# Nanobody edits against an addiction module antitoxin

Target, a bacterial addiction module antitoxin: MTAPSKTFDFQDRDNLLRDPEQASIYLAECLEDGDMELFQEALRNVAKAQIGGVRAVAEQAHLSRENLYRALSKNGKPQLETVSKMLSALGLKFTVTPAHR

Starting nanobody, numbered sequentially along the chain: QVQLVESGGGLVQPGGSLRLSCAASGFNFRGTEMNWVRQPPGKGLEWVSGIFNGKTFSTYADSVEGRFTIIRDNDKKMVYLQMTSLKTEDTAVYYCARELDTPLDDPRTGLLVEGQGTQVTVSS

A model of the two together, with the target as the first chain:
Amino acid sequence: MTAPSKTFDFQDRDNLLRDPEQASIYLAECLEDGDMELFQEALRNVAKAQIGGVRAVAEQAHLSRENLYRALSKNGKPQLETVSKMLSALGLKFTVTPAHR
Amino acid sequence: QVQLVESGGGLVQPGGSLRLSCAASGFNFRGTEMNWVRQPPGKGLEWVSGIFNGKTFSTYADSVEGRFTIIRDNDKKMVYLQMTSLKTEDTAVYYCARELDTPLDDPRTGLLVEGQGTQVTVSS
Repeated sequence: MTAPSKTFDFQDRDNLLRDPEQASIYLAECLEDGDMELFQEALRNVAKAQIGGVRAVAEQAHLSRENLYRALSKNGKPQLETVSKMLSALGLKFTVTPAHR
Repeated sequence: QVQLVESGGGLVQPGGSLRLSCAASGFNFRGTEMNWVRQPPGKGLEWVSGIFNGKTFSTYADSVEGRFTIIRDNDKKMVYLQMTSLKTEDTAVYYCARELDTPLDDPRTGLLVEGQGTQVTVSS
């Protein structure tokens, strides 16, 4: 097994997910397919990419670490309010637009 | 058991094209970001391209941008690398790699290379 190395620069990828505009495109794409598990994984990826990681997101969202862990677990089914708080901490918000027929 | 099986390599002339395939099994493919890395002769691994676990959000090393396209098929658990305008500098063993699954509190750290790779040789 070849171990990961520092020649793989995740910093450019994390910088993409730290940009709210890019993070919104990524999250919206995952949600648009109606794939809630994919959206949850994407939300986890965005949170982990932030400076200070998931802990910093929890602090900014005013969520306990336990609530954030439950929301971001692989089997978690976060409440809409929790997701909204996480998005706000990430510089994002929900909007509702009309769907095509 | 995690398996990543690369295929599609071969000998091609400069300017040619190849499409590499990676068949994945044994892990949550849809929830995992997938990448291609390569190892040129006598050198270490270098990152080529990555695709987020969404459908279209992808990134490329400067040396391949505009020439290579990474594609994923979540239903078939496949990752592809469409290579065009190949150069002799692209000669390498190509591996697909999955994101290392880390605990929630840990940062994203690296890629796991778990297959045998597929040889691409670009030569006149």

All structures and binding outcomes here are computed predictions, not experimental measurements.

Candidate 1. Under G110L, predicted binding to the target is essentially unaffected. Binder G110 only grazes target F10, whereas the leucine rests against target T7. Other contacts appear, including a salt bridge from binder D101 to target R44, but they bring no clear benefit. The starting design remains the running best.

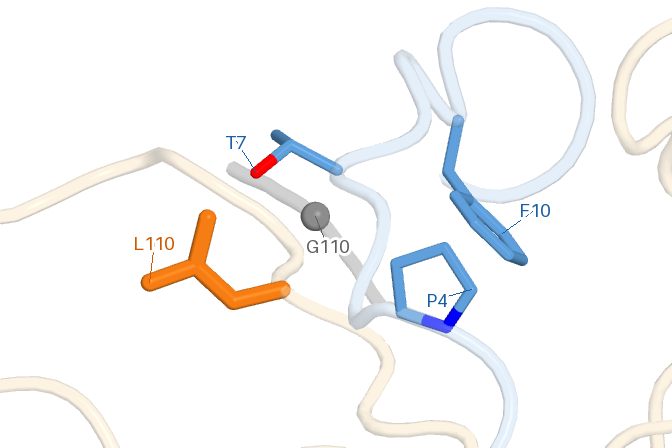
G110L beside target P4, T7 and F10, with the old residue in gray, the new one in orange and target residues in blue. Dashes in these pictures mark polar contacts in a single prediction; the description keeps to bonds found in a majority of the models.

Candidate 2. Flagging G54D: it is predicted to be looser than the running best. Binder G54 lies at the edge of contact with target Y26, E29 and C30, and the aspartate cannot be placed reliably. Repulsion between the new carboxylate and target E29 is a plausible cause. The edit is dropped.

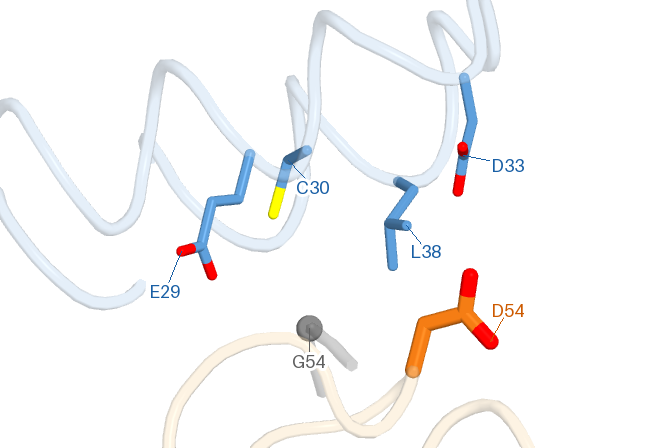
G54D with target E29, C30, D33 and L38.

Candidate 3. The way I see it, G54S is a predicted gain for binding. Where glycine made little contact, serine sits against target Y26 and hydrogen-bonds to target E29. A small, neutral hydroxyl can donate a hydrogen bond to a carboxylate, which probably explains why it suits a site that aspartate does not. This becomes the running best.

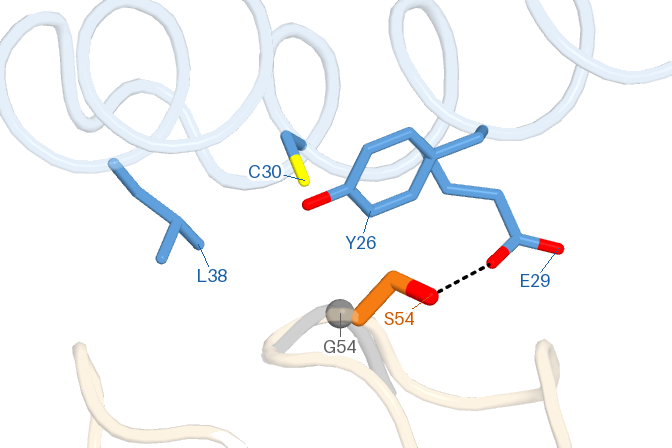
G54S with target Y26, E29, C30 and L38.

Candidate 4. Here's the takeaway for R108D: modelled binding deteriorates. Binder R108 forms a salt bridge with target D14 and leans on target K48, although it is also near the positive charge of target R13. Aspartate removes that repulsion but finds no stable partner, apparently a poor trade. Arginine stays.

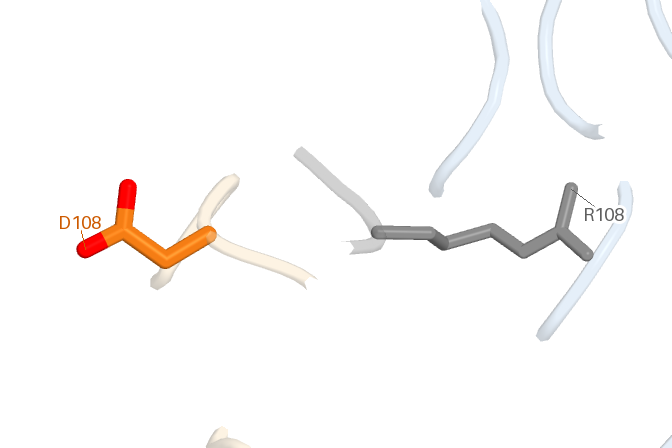
R108D, with the old binder overlaid on the new pose and no target residue near enough to draw.

Candidate 5. Under K55N/L104D/D106Q, predicted binding is far worse. In the running best, K55 only brushes target D33, D106 has a backbone hydrogen bond with target K48, and L104 nestles among target R44, V54, Y69 and L72. None of the replacements has a dependable modelled position. Putting a charge into the largely hydrophobic site of binder L104 is a likely cost, though that edit is not tested alone. All three are discarded.

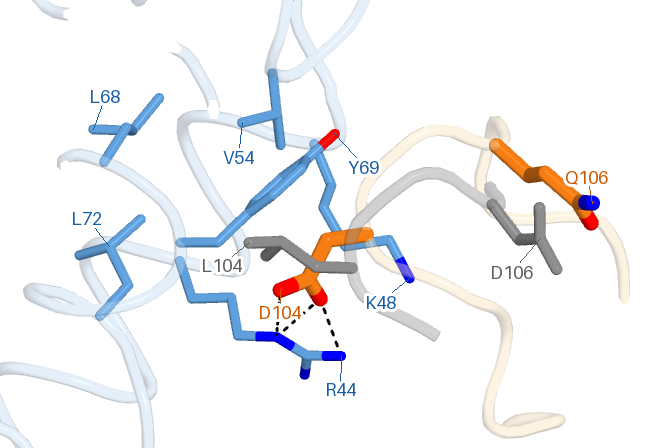
L104D and D106Q with target R44, K48, V54, L68, Y69 and L72.

Candidate 6. Flagging S54D/D101L/T102S: it is predicted to be far looser than the running best. Beforehand, binder S54 engages target Y26 and E29, binder D101 grazes target R44, and binder T102 hydrogen-bonds with target R44 and K48. The new arrangement is too uncertain to read. Aspartate at binder position 54 was already unfavorable alone, but the other edits may add to the damage. None is kept.

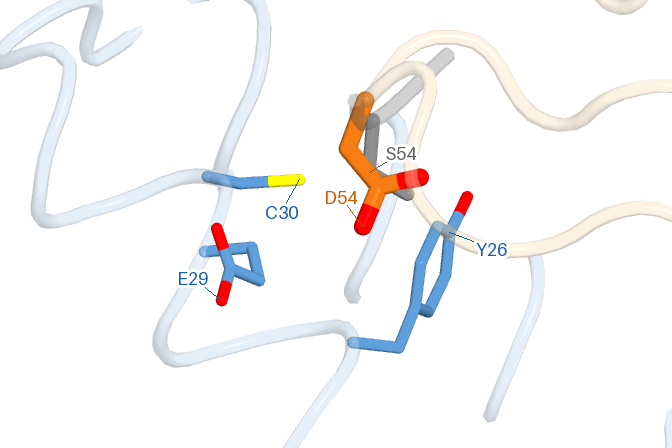
S54D with target Y26, E29 and C30.

Candidate 7. I read N53S as a loss for predicted binding. Binder N53 hydrogen-bonds to target Y26 and rests on target L38, while serine makes only marginal contact with either, probably because it is too short. Binder D105 also loses its packing against target Y69. Asparagine stays.

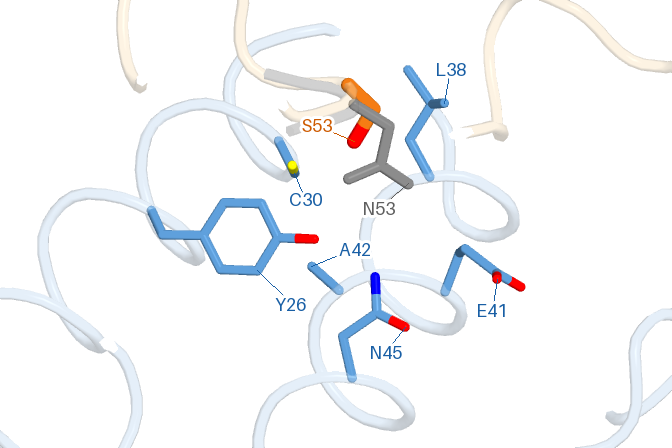
N53S with target Y26, C30, L38, E41, A42 and N45.

Candidate 8. The takeaway for T56S is that computed binding holds steady. Binder T56 hydrogen-bonds to target E29, and serine keeps that bond and adds a backbone one. Elsewhere, the salt bridge from binder E99 to target R13 disappears. The threonine methyl group seems to matter little, and the running best is unchanged.

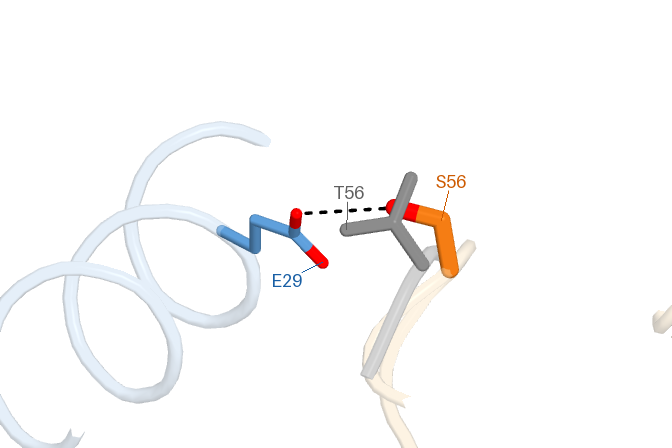
T56S beside target E29.

Candidate 9. Under T56A, binding is expected to stay about the same. Alanine has no hydroxyl and gives up the hydrogen bond to target E29, while binder S54 gains packing against that glutamate. The bond from binder position 56 therefore looks dispensable, perhaps because its neighbor engages the same residue. The edit is not carried forward.

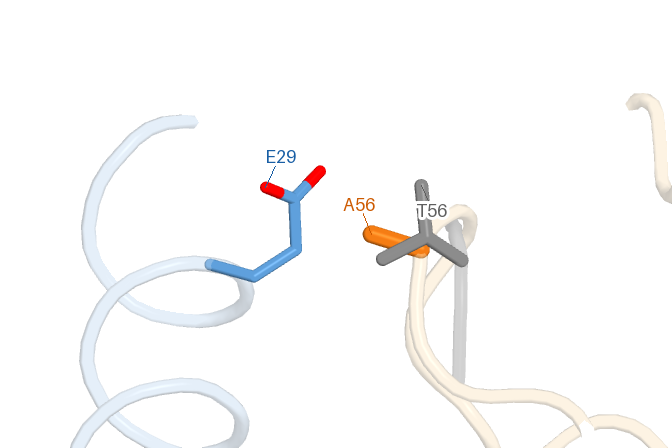
T56A beside target E29.

Candidate 10. Flagging R108L: the model makes it looser than the running best. Leucine keeps neither the arginine's salt bridge to target D14 nor its packing against target K48. The backbone hydrogen bonds linking binder P103 and D106 to target K48 also go, suggesting that the edit disturbs the surrounding loop. It is dropped.

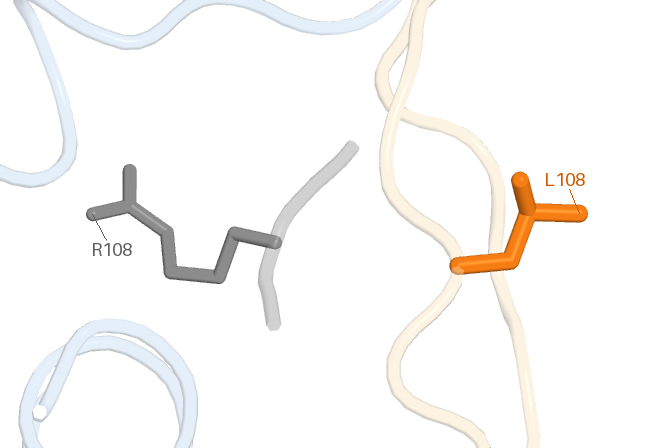
R108L, with the old binder superimposed on the new pose and no target residue close enough to show.

Candidate 11. As I see it, R108H is a predicted loss for binding. Histidine makes no lasting contact with the target, and new packing between binder T109 and target F10 does not compensate. Aspartate, leucine and histidine all lack arginine's reach and dependable positive charge, which may be why each falls short. The running best keeps R108.

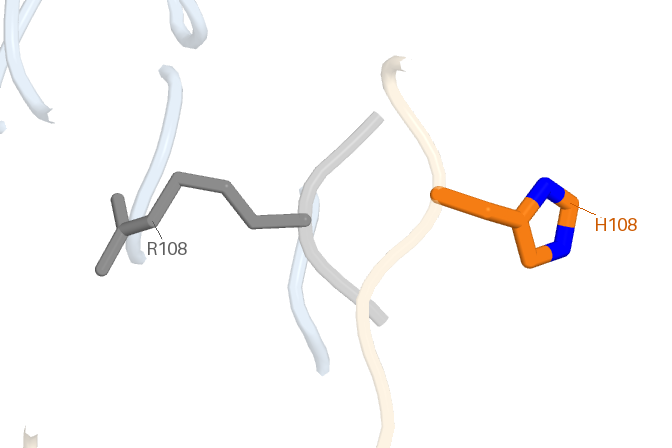
R108H, with the old binder laid over the new pose and no target residue within drawing range.

Candidate 12. Here's the takeaway for E33N: predicted binding improves. Binder E33 packs and forms a salt bridge with target R13, and hydrogen-bonds to target N45. Asparagine only skims target R13, Y26 and N45, while binder S54 gains packing against target E29. These contacts do not readily explain the gain, although a neutral amide may cost less to remove from water than a carboxylate. E33N joins G54S in the running best.

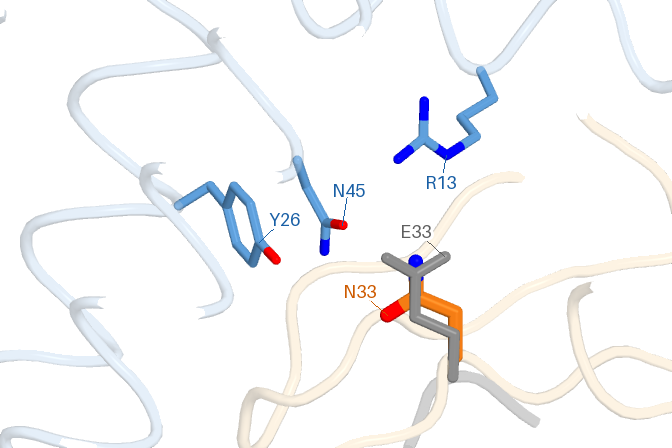
E33N with target R13, Y26 and N45.

Candidate 13. Under T109P, modelled binding is worse. Binder T109 lightly touches target D9, F10, R13 and D14. Proline settles against target F10, and binder L112 gains contact with target S5. However, binder K55 loses its salt bridge to target D33, and binder T56 and F57 lose backbone hydrogen bonds with target E29. The rigid proline may shift how the nanobody sits. The running best is unchanged.

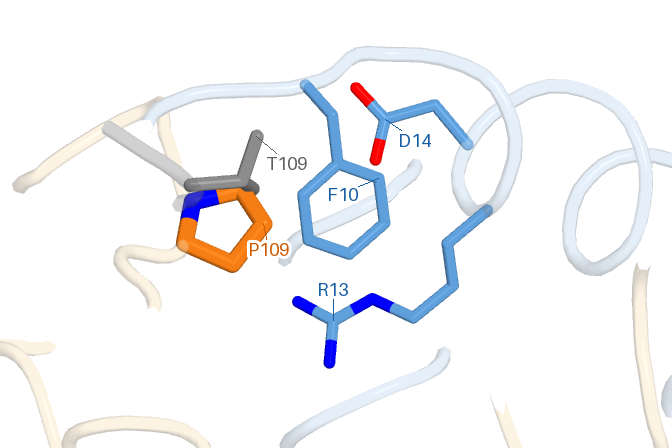
T109P with target F10, R13 and D14.

Candidate 14. Flagging F52L/N53L/T109P: it is predicted to be tighter than the running best. Binder L52 keeps the phenylalanine's contacts with target R13, L17 and Y26, but not L16. Where binder N53 simply hydrogen-bonded to target Y26, L53 has a backbone bond to it and packs among target Y26, L38, E41 and A42. Binder P109 again meets target F10, while binder R108 meets target T7 and the backbone of binder L111 pairs with that of target K6. The contacts lost with T109P alone are lost here too. Since that edit was unfavorable by itself, F52L/N53L as a pair makes the difference, plausibly through better hydrophobic packing. All three edits enter the running best.

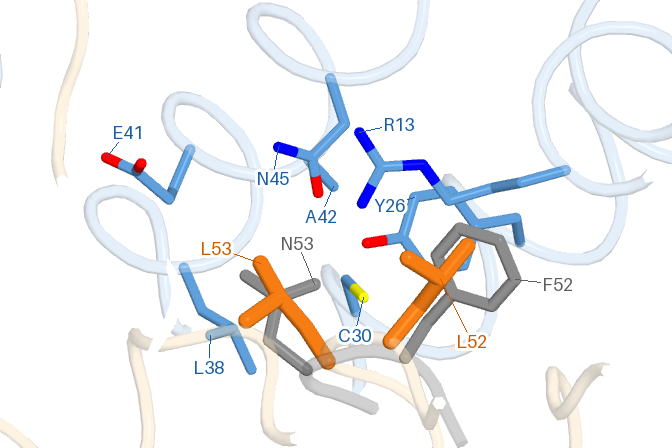
N53L and F52L with target R13, Y26, C30, L38, E41, A42 and N45.

Candidate 15. To my eye, R30K is a non-event for predicted binding. Both long, basic side chains lie against target L38. Lysine adds a salt bridge to target D35, while binder R108 loses contact with target T7. These changes may be minor or may cancel out, and binder R30 stays.

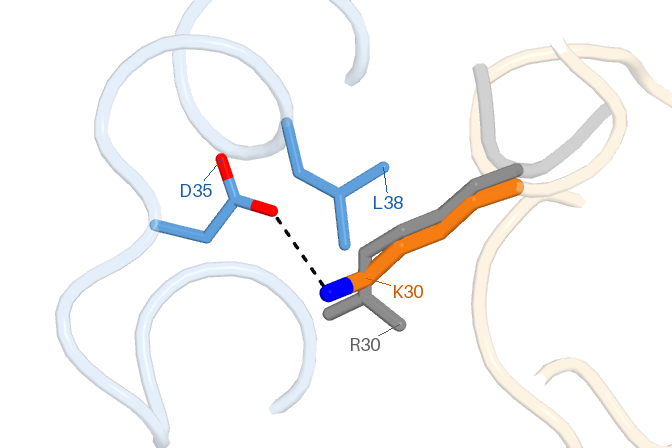
R30K with target D35 and L38.

Candidate 16. The takeaway for L53Y/F57V/T102Q is that computed binding deteriorates sharply. Tyrosine keeps the leucine's packing partners, adds target C30 and hydrogen-bonds to the backbone of target L38 and A42. Valine retains target Y26 but loses the phenylalanine's contacts with target Q22 and I25. Of the threonine's hydrogen bonds with target R44 and K48, glutamine keeps only a backbone bond to K48, and binder P103 loses its own bond to that lysine. The losses may outweigh the tyrosine's added contacts, but no single edit can be blamed. The set is discarded.

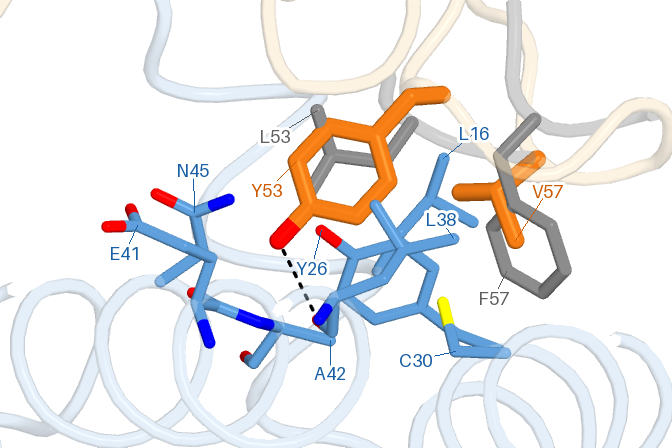
L53Y and F57V with target L16, Y26, C30, L38, E41, A42 and N45.

Candidate 17. Under E99Q, predicted binding is worse. Binder E99 forms a salt bridge with target R13, whereas the similarly sized but neutral glutamine only grazes target F10 and R13. Backbone hydrogen bonds from binder L53 to target Y26 and from binder D106 to target K48 also vanish, despite some new packing elsewhere. The negative charge appears useful here, and E99 stays.

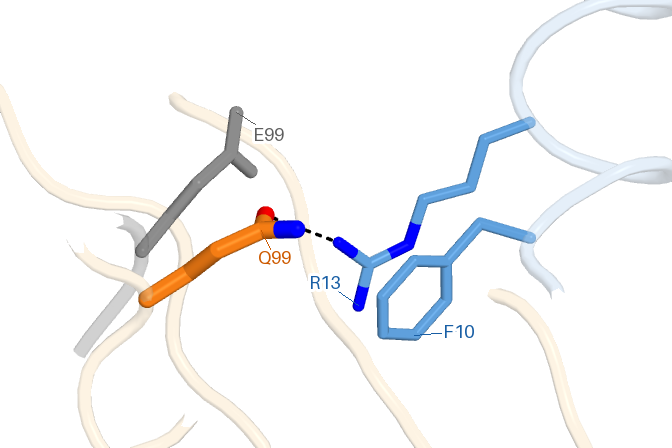
E99Q with target F10 and R13.

The overall best is candidate 14, which carries E33N/F52L/N53L/G54S/T109P. It is predicted to bind far better than the starting design, with moderate confidence in the modelled interface.

Final sequence: QVQLVESGGGLVQPGGSLRLSCAASGFNFRGTNMNWVRQPPGKGLEWVSGILLSKTFSTYADSVEGRFTIIRDNDKKMVYLQMTSLKTEDTAVYYCARELDTPLDDPRPGLLVEGQGTQVTVSS

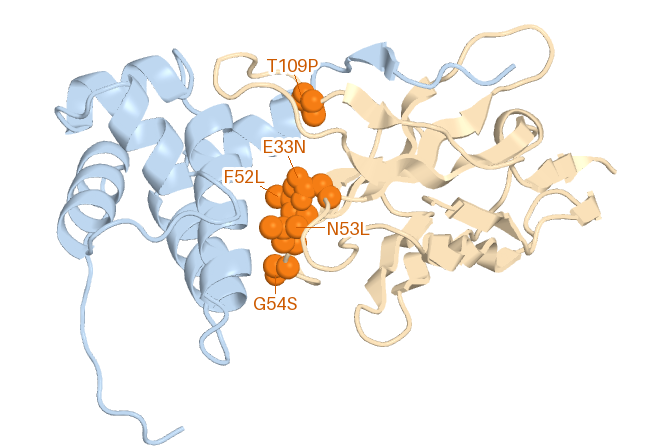
The whole final complex, with the target in pale blue, the binder in pale orange and side chains that differ from the start as orange spheres.

The predictions favor hydrophobic packing around target Y26. Leucines at binder positions 52 and 53, supported as a pair, cover that tyrosine along with target L17, L38 and A42, while binder F57 reaches target Q22 and I25. Nearby, a small hydrogen-bond donor at binder position 54 suits target E29. Around target R13, the preference is for an acid at binder position 99 but a neutral amide at 33, so not every salt bridge is worth keeping.

In the binder's long loop, the favored design has hydrophobic L104 against target V54, Y69 and L72, with binder T102, P103 and D106 hydrogen-bonding to target K48. Binder W47, P109 and L111 cover the aromatic patch of target F8 and F10. Support for these residues comes from modelled contacts and combined edits, and P109 is unfavorable when introduced alone. Arginine is preferred at binder position 108, although its salt bridge to target D14 is absent from the final model. Binder position 30 tolerates lysine, 56 serine or alanine, and 110 leucine.

The predictions argue against aspartate at binder position 54, serine at 53, neutralizing E99, and replacing R108 with a shorter side chain. More tentatively, because the edits came in groups, they also disfavor putting a charge at binder position 104, shrinking F57 or replacing T102.